The antibody covers a surface made of a helix and its neighbouring loops and strand on an HMA domain-containing protein from Actinomycetaceae. All structures and binding effects described here are computed estimates that await experimental confirmation.

Target sequence: MANIDLDVKGMTCGHCVMSVTEELSEIGTVESVNVDLSGNADVASKVHVSTTGDVSDDELRDAIVEAGFELAGINR

Starting antibody Fv: VH: QVQLQQWGAGLLKPSETLSLTCAVYGGSSSSVLYSWIRQPPGKGLEWIGEIYDDGITNYNPSLKSRVTMSVDTSKNQFSLKVSSVTAADTAVYFCARWDIGGTEPRVWGKGTTVTVSS VL: QSVLTQPPSASGTPGQRVSISCSGSSSNIGSSNVWWYQQLPGTAPKLLIFRNKKRPSGVPDRFSGSKSGTSASLAISGLRSEDEADYYCAAFDSSGPELVFGTGTKVTVL

The predicted pose of the binder on its target:
């Protein structure tokens, strides 16, 4: 079990949260996602990811980019 | 299982404020998207708006100036207000709730019929 | 206001396959996920498909969804009399921003 915190820019509304959650949840080792939404595209939202196994930085970045947003930081 | 129960005044006069409440039974109180959708008689569905975890709102642009949504976490309820109603606001109003953190389907209330008289 | 275009009706006999199209644009279906809802007469809508093709628990695998470009499709295989309902697609439209629903399709089982 691991918790990973992401800084994600560009998220303005609840559907942004849904999009990020859906893409991250495609990663097989992601157990849960919780988002503290900033509501301002220029201010990073905090995305809290709980994992059951390894997740690479590239997998996380690809999910965020696929959701349409910018990954600005990863804290493991 | 999560269930929704909704209520509010069903008959309004033009210019009044529509006020509806939806109670949530079960489910978590975090990572939740609360929404309201309406359906005019014999017509399709129209999204009114949504509120994320009692904070960030997003409203239908055509209704935005008249719509306010809120969440009362102490009562596990969320609400819709639509000001300055007209006959065009006559519809069945549904509340809906989505647990974003899970993969569960969006849950809908049974609907409240609202009629705006002349 | 944006809307997703669906045929007003579709029909089939029991056991047949019925497909429902949902036509949108680059700002909605072309850039976001599609949901499908079933609305039985006199009831609230019920989610059938999310994320273009995923089924929630309890939805039979004879319901399937797909998406290509700015269009989506719902297919009902092995059509049954209880499938007689209205069906709506939905997608997020970034130009609003807003959630938009399709015009609805009434499915009749002959």
């Amino acid at each position: 079990m691991a918790n990973i915190d992401l800084d994600v820019k560009g998220m303005t509304c609840g559907h942004c949260v849904m999009s990020v959650t859906e893409e991250l949840s495609e990663i097989g080792t992601v157990e849960s996602v919780n988002v503290d939404l900033s509501g301002n595209a220029d201010v990073a939202s905090k995305v809290h990811v709980s994992t059951t196994g390894d997740v690479s930085d590239d997998e996380l970045r690809d999910a965020i980019v696929e959701a349409g947003f910018e990954l600005a930081g990863i804290n493991r | 299982q999560v269930q929704l129960q909704q209520w509010g005044a069903g008959l309004l006069k033009p210019s009044e404020t529509l006020s509806l409440t939806c109670a949530v039974y079960g489910g978590s109180s975090s990572s939740v998207l609360y929404s309201w959708i309406r359906q005019p008689p014999g017509k399709g569905l129209e999204w009114i708006g949504e509120i994320y975890d009692d904070g960030i709102t997003n409203y239908n642009p055509s209704l935005k100036s008249r719509v306010t949504m809120s969440v009362d976490t102490s009562k596990n309820q969320f609400s819709l207000k639509v000001s300055s109603v007209t006959a065009a606001d006559t519809a069945v109003y549904f509340c809906a709730r989505w647990d974003i953190g899970g993969t569960e389907p969006r849950v809908w209330g049974k609907g409240t019929t609202v009629t705006v008289s002349s | 206001q944006s809307v997703l275009t669906q045929p007003p009706s579709a029909s089939g006999t029991p056991g047949q396959r019925v497909s429902i199209s949902c036509s949108g644009s680059s700002s909605n279906i072309g850039s976001s996920n599609v949901w499908w809802y079933q609305q039985l007469p006199g009831t609230a809508p019920k989610l059938l498909i999310f994320r273009n093709k995923k089924r929630p628990s309890g939805v039979p695998d004879r319901f399937s969804g797909s998406k290509s470009g700015t269009s989506a499709s719902l297919a009902i295989s092995g059509l049954r009399s209880e499938d007689e309902a209205d069906y709506y697609c939905a997608a997020f439209d970034s130009s609003g921003p807003e959630l938009v629903f399709g015009t609805g399709t009434k499915v009749t089982v002959l």

Residues are numbered sequentially along each chain, not by an antibody scheme. At the start, heavy Glu50 hydrogen-bonds to target His15, which also lies against light Trp35, Phe92 and Leu99. Heavy Trp98 and Ile100 cover the target helix at Val17, Met18 and Thr21, while light Asn33, Arg51 and Lys54 face its acidic Glu22 and Glu26. Heavy Ser31, Tyr52 and Ile56 follow the target from Asn34 to Gly39. This Fv is the first working design.

## Variant 1

Heavy p.Ser31Asp with light p.Asn33Arg/p.Phe92Tyr shows essentially unchanged predicted binding. Light Arg33 replaces a hydrogen bond to target Glu22 with salt bridges to Glu22 and Glu23, and also bonds to Ser19. However, heavy Asp31 loses the hydrogen bond to target Asn34, light Tyr92 leaves Cys13, and heavy Glu50 and Tyr52 shed hydrogen bonds. Gains and losses may cancel, and the working design stays.

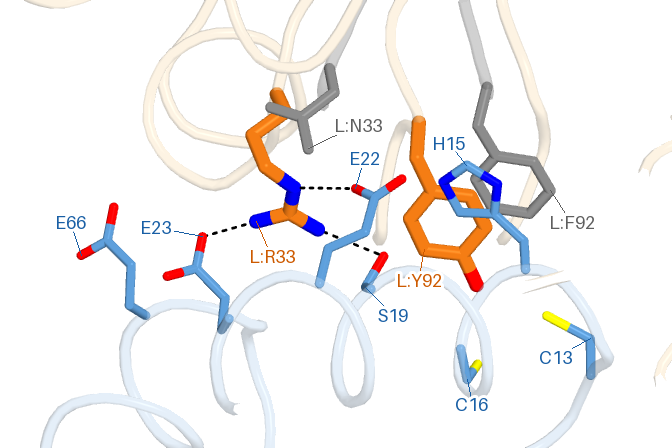
Light p.Asn33Arg/p.Phe92Tyr is shown with old side chains in gray, new ones in orange, and target residues including His15, Ser19, Glu22 and Glu23 in blue. Dashes in these pictures mark polar contacts in a single prediction; the discussion ignores those that don't recur across predictions.

## Variant 2

With heavy p.Tyr52Val/p.Ile56Gln, the modelled interaction suffers. Heavy Tyr52 rests against target Gly14, Val17 and Leu37 and bonds to the Val35 backbone, whereas valine only grazes Gly14. Heavy Gln56 gains a bond to the target Leu37 backbone but leaves Gly39, apparently too little to repay the lost ring and hydroxyl.

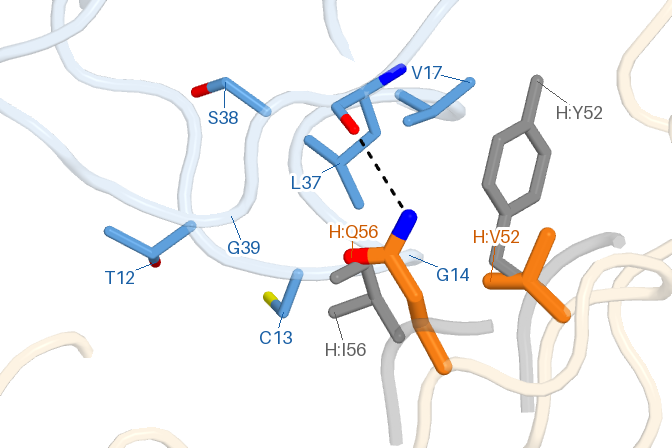
Heavy p.Tyr52Val/p.Ile56Gln appears beside target Gly14, Val17, Leu37 and Gly39.

## Variant 3

For heavy p.Leu33Asn with light p.Asn33Ser/p.Phe92Thr, predicted binding moves sharply downward. The original residues meet target Gly14, Glu22 and the Cys13/His15 pair, respectively. The variant cannot be placed reliably, so a loss of nonpolar cover at the start of the helix is only a possible explanation.

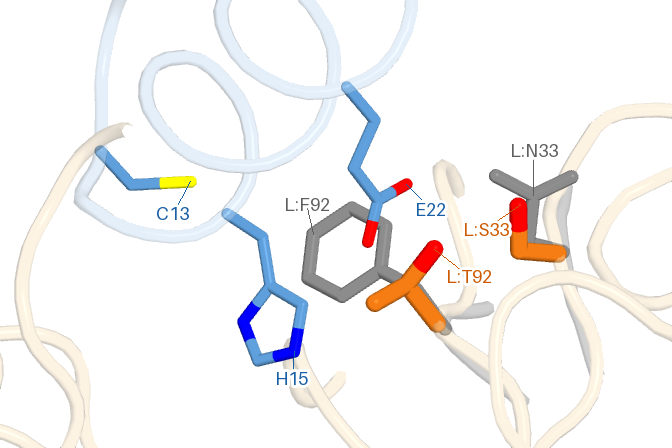
Light p.Asn33Ser/p.Phe92Thr is overlaid on the working design's pose near target Cys13, His15 and Glu22.

## Variant 4

Heavy p.Gly101Ile with light p.Arg51His shows reduced predicted binding. Shorter and mostly neutral, light His51 still touches target Glu22 but lacks arginine's backbone hydrogen bond there and its salt bridge to Glu26. Heavy Ile101 finds no lasting partner, and heavy Ser31 loses its bond to target Asn34. Either mutation could contribute.

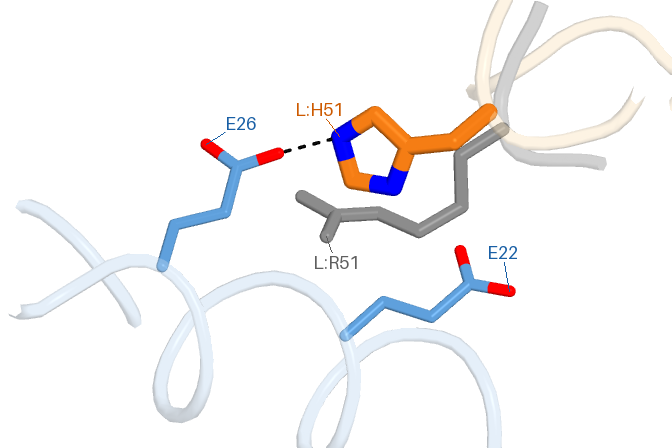
Light p.Arg51His is shown with target Glu22 and Glu26.

## Variant 5

When heavy p.Ser31Val/p.Glu50Arg joins light p.Lys54Tyr, the computed interaction suffers greatly. No dependable arrangement emerges. The mutations remove the groups that hydrogen-bond to target Asn34 and His15 and the charge that pairs with Glu26. Charge reversal beside His15 may be especially disruptive, but it is not tested alone.

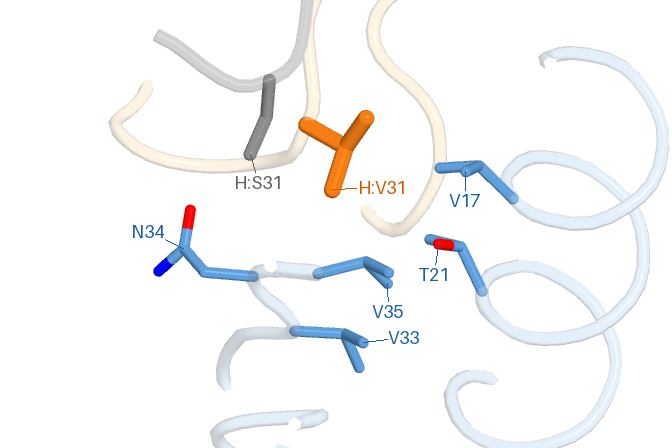
Heavy p.Ser31Val is shown near target Val33, Asn34 and Val35.

## Variant 6

Light p.Arg51Lys/p.Phe92Ser sends expected binding steeply downward. Lysine keeps the charge facing target Glu22 and Glu26 but lacks arginine's broad hydrogen-bonding group, while serine removes the ring against target Cys13 and His15. Both could matter, though the new contacts are too uncertain to say.

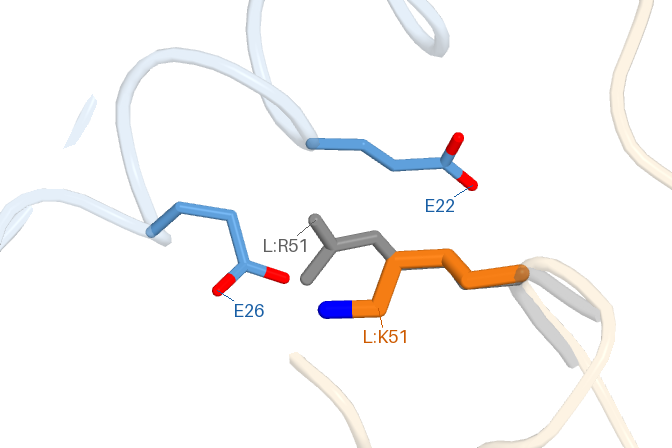
Light p.Arg51Lys is laid onto the working design's pose beside target Glu22 and Glu26.

## Variant 7

Heavy p.Leu33Asn/p.Ile56Leu/p.Trp98Ile with light p.Arg51Tyr shows greatly reduced predicted binding. The original heavy residues cover target Gly14, Leu37, Gly39 and Met18, and light Arg51 pairs with Glu26. Losing a broad ring and a charge together is plausibly costly, but there is no trustworthy structure to check.

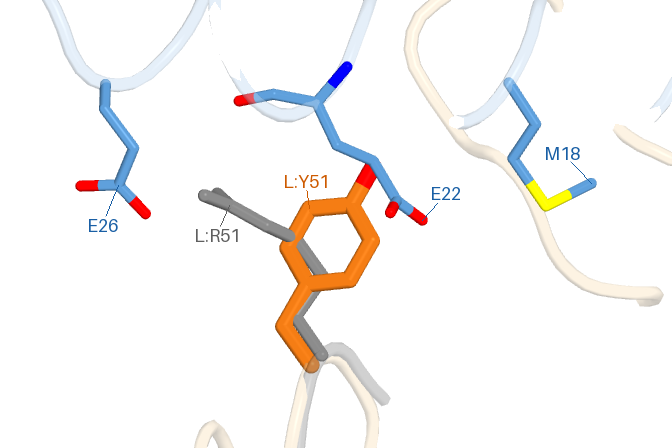
Light p.Arg51Tyr is superimposed on the working design's pose with target Met18, Glu22 and Glu26.

## Variant 8

With heavy p.Ser30Gly/p.Ile100Tyr/p.Gly101Ser and light p.Phe92Trp, the modelled interaction suffers badly. Heavy Ser30 and Gly101 only skim the target strand, whereas heavy Ile100 sits against Val17 and Thr21, and light Phe92 against Cys13 and His15. Larger side chains might crowd these occupied sites, although the variant's placement is unresolved.

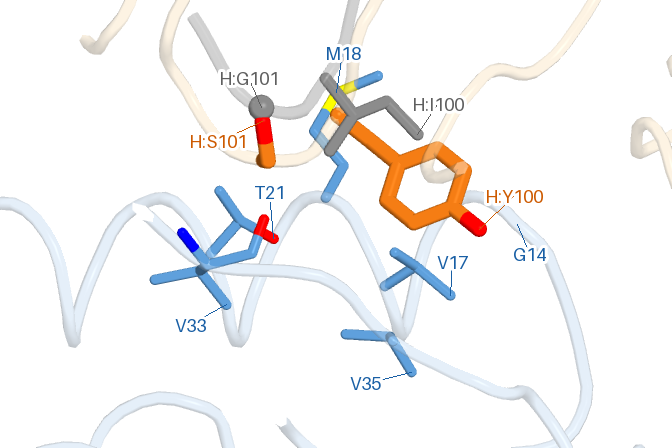
Heavy p.Ile100Tyr/p.Gly101Ser is overlaid on the working design's pose near target Val17, Thr21 and Val33.

## Variant 9

For heavy p.Leu33Val/p.Tyr52Trp/p.Ile56Thr, the predicted direction of binding is strongly downward. The mutations shrink the side chains covering target Gly14, Leu37 and Gly39 and replace the tyrosine that bonds to the Val35 backbone. The model settles on no clear complex, so a poor fit for tryptophan remains a conjecture.

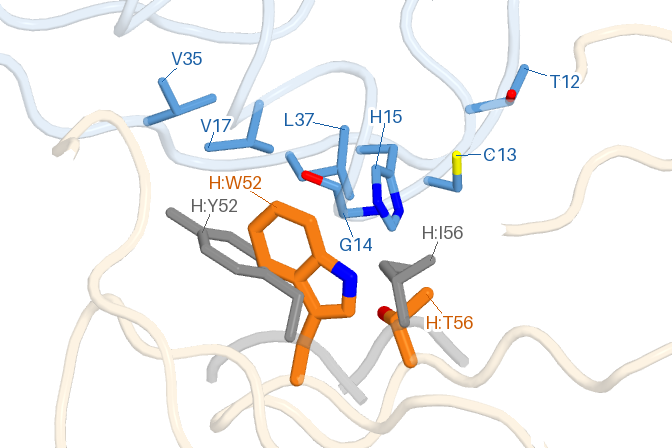
Heavy p.Tyr52Trp/p.Ile56Thr is laid onto the working design's pose near target Val17, Val35 and Leu37.

## Variant 10

Heavy p.Gly101Gln with light p.Ser94Arg shows improved predicted binding. Where glycine hardly reaches target Val33, heavy Gln101 lies against it and hydrogen-bonds to its backbone. Light position 94 goes from no stable contact to brushing target Gly68. Glutamine's amide suits an exposed strand backbone and may explain the gain, though its effect is not isolated. Both mutations enter the working design.

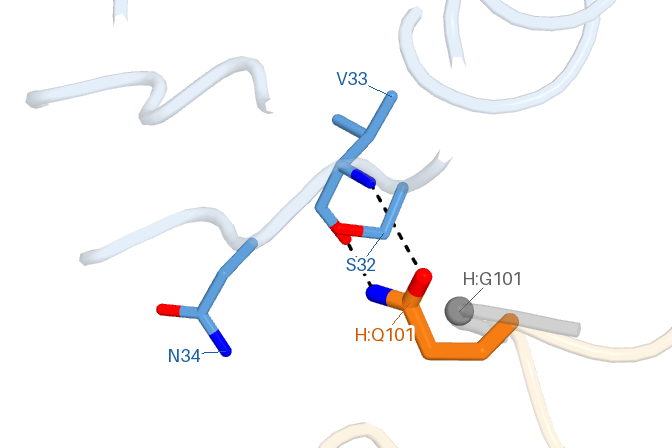
Heavy p.Gly101Gln appears beside target Ser32, Val33 and Asn34.

## Variant 11

With heavy p.Tyr52Trp/p.Asp54Trp/p.Gln101Lys and light p.Lys54His, the computed interaction suffers severely. Bulky rings arrive near target Leu37, and the partners of the target's Val33 and Val35 backbones and of Glu26 are replaced. Crowding and lost polar contacts are both plausible, but the bound geometry is uncertain.

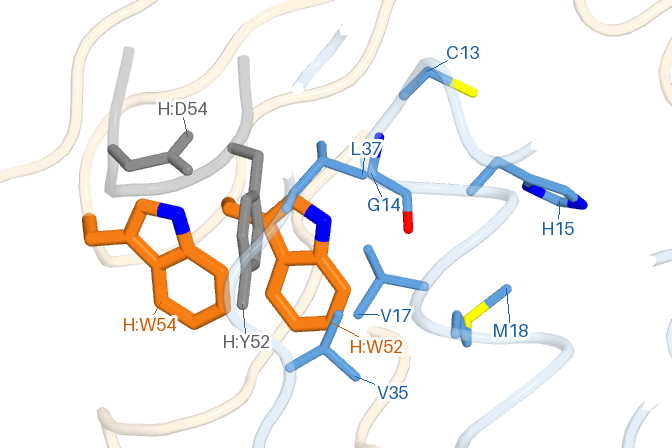
Heavy p.Tyr52Trp/p.Asp54Trp is shown with target Gly14, Val17, Val35 and Leu37.

## Variant 12

Heavy p.Ser30Ile/p.Asp54Asn with light p.Pro97Lys moves predicted binding upward. Heavy Asp54 merely brushes target Leu37, but asparagine hydrogen-bonds to its backbone, perhaps because an amide can donate a hydrogen where a carboxylate cannot. Heavy Ile30 now grazes target Asn34, and light Lys97, like the proline, grazes Thr12. Light Phe92 loses contact with target Cys13. All three mutations are carried forward.

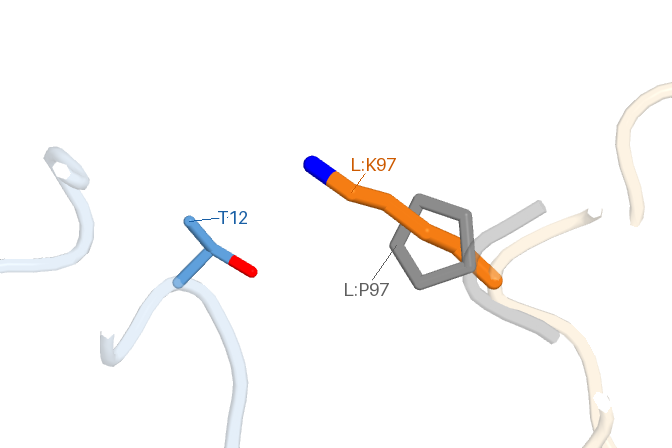
Light p.Pro97Lys is shown next to target Thr12.

## Variant 13

The heavy p.Ile56Val/p.Gly102Asn/p.Thr103Leu/p.Pro105Met variant shows improved predicted binding. Unlike threonine, heavy Leu103 settles against target Met18 and Glu22, plausibly extending nonpolar cover along the helix. Heavy Val56 keeps target Leu37 and Gly39 but leaves Ser38, while heavy positions 102 and 105 still make no lasting contact.

Elsewhere, heavy Ser31 gains a bond to the target Val35 backbone and heavy Trp98 reaches His15. Heavy Tyr52 leaves target Gly14, and light Arg94 loses a backbone bond to Ala67 present in the preceding model. Credit belongs to the set, which joins the working design.

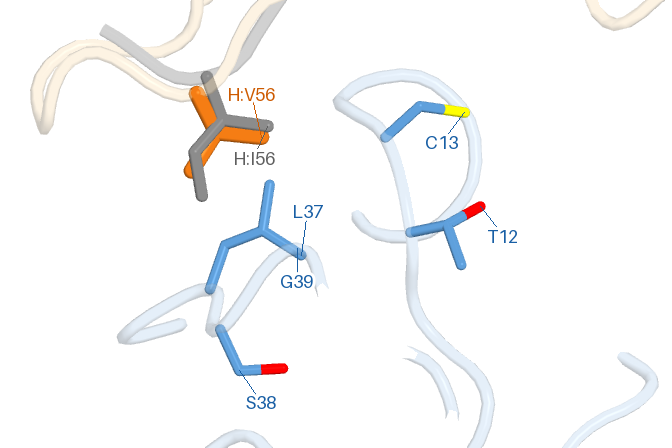
Heavy p.Ile56Val appears with target Leu37, Ser38 and Gly39.

## Variant 14

With heavy p.Ser31Asn/p.Arg106Asp, the modelled interaction is largely unaffected. Heavy Asn31 trades serine's bonds to target Asn34 and Val35 for a bond to the Val33 backbone, and heavy position 106 still has no steady partner. Light Arg94 regains target Ala67, while light Arg51 loses the salt bridge it makes to Glu22 in the working design. These exchanges seem to balance, and neither mutation is kept.

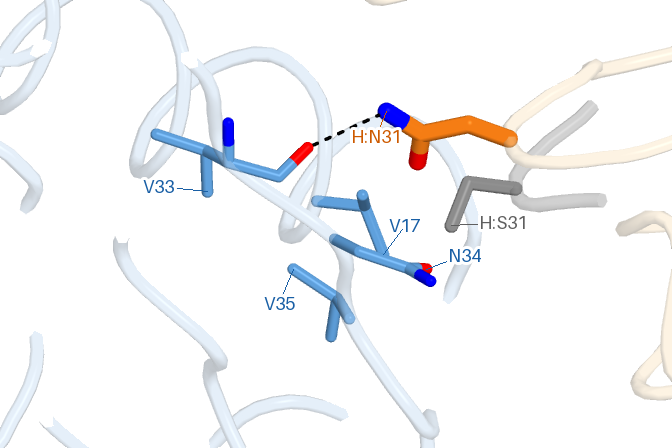
Heavy p.Ser31Asn is shown beside target Val33, Asn34 and Val35.

## Variant 15

For heavy p.Asn58Met/p.Ile100His, expected binding moves downward. Heavy Met58 touches target Cys13 just as asparagine does. Heavy His100, however, abandons isoleucine's place against target Val17, Met18 and Thr21 to bond with Asn34, and heavy Gln101 loses its backbone bond to Val33. The new polar contact probably fails to replace the hydrophobic packing.

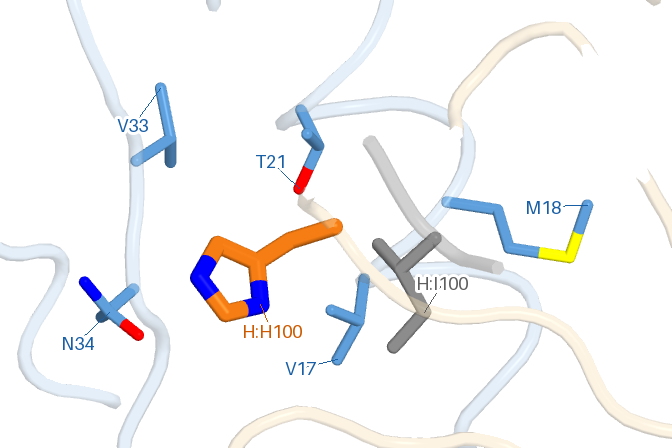
Heavy p.Ile100His appears among target Val17, Met18, Thr21 and Asn34.

## Variant 16

Heavy p.Ser31Phe/p.Trp98Gln with light p.Arg51Lys/p.Phe92Thr shows much weaker predicted binding. Heavy Phe31 touches target Asn34 without serine's hydrogen bonds, and heavy Gln98 keeps Met18 but loses His15. Light Thr92 still meets target His15, though without a ring. Light Lys51 forms salt bridges to target Glu23 and Glu26 in place of Glu22. These apparently cannot offset the losses, which include the bonds from heavy Gln101 to target Val33 and from light Lys97 to Thr12.

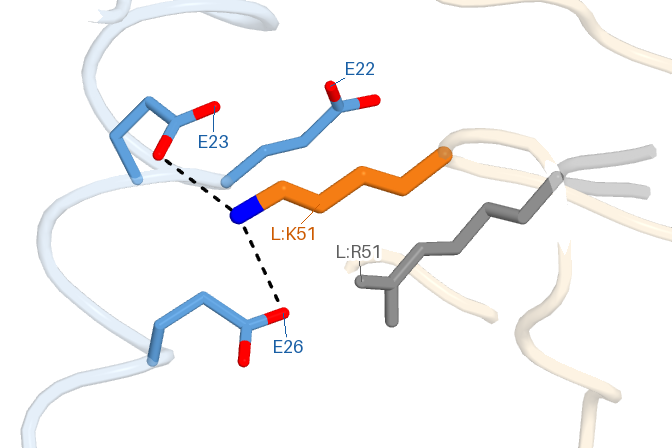
Light p.Arg51Lys is shown with target Glu22, Glu23 and Glu26.

## The resulting design

The best design is variant 13, which is predicted to bind far better than the starting Fv. It carries heavy p.Ser30Ile/p.Asp54Asn/p.Ile56Val/p.Gly101Gln/p.Gly102Asn/p.Thr103Leu/p.Pro105Met and light p.Ser94Arg/p.Pro97Lys.

Final sequence: VH: QVQLQQWGAGLLKPSETLSLTCAVYGGSSISVLYSWIRQPPGKGLEWIGEIYDNGVTNYNPSLKSRVTMSVDTSKNQFSLKVSSVTAADTAVYFCARWDIQNLEMRVWGKGTTVTVSS VL: QSVLTQPPSASGTPGQRVSISCSGSSSNIGSSNVWWYQQLPGTAPKLLIFRNKKRPSGVPDRFSGSKSGTSASLAISGLRSEDEADYYCAAFDRSGKELVFGTGTKVTVL

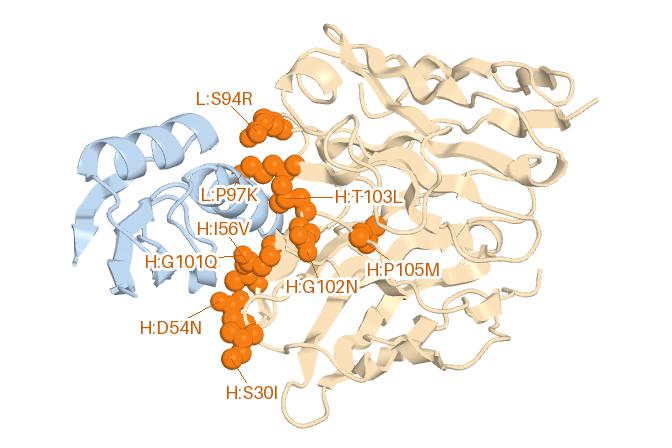
The whole final complex shows the target in pale blue and the binder in pale orange, with side chains that differ from the start as orange spheres.

Over the target helix, the predictions favor aromatic and aliphatic cover: heavy Trp98, Ile100 and Leu103 and light Trp35 around Met18, and light Phe92 against His15. Polar partners complete this face, with heavy Glu50 bonding to target His15, light Asn33 and Arg51 engaging Glu22, and light Lys97 reaching nearby Thr12.

Along the target strand and following loop, they favor side chains that hydrogen-bond to backbone: heavy Gln101 to Val33, heavy Ser31 and Tyr52 to Val35, and heavy Asn54 to Leu37. A compact hydrophobic residue at heavy position 56 covers target Leu37 and Gly39.

The predictions disfavor combinations that replace heavy Leu33, Glu50, Tyr52, Trp98 or Ile100, replace light Arg51 or Lys54, or put a small polar residue at light position 92, although none of these changes is tested alone. They favor keeping that core and adding amides or hydrophobic side chains at underused positions around its edge.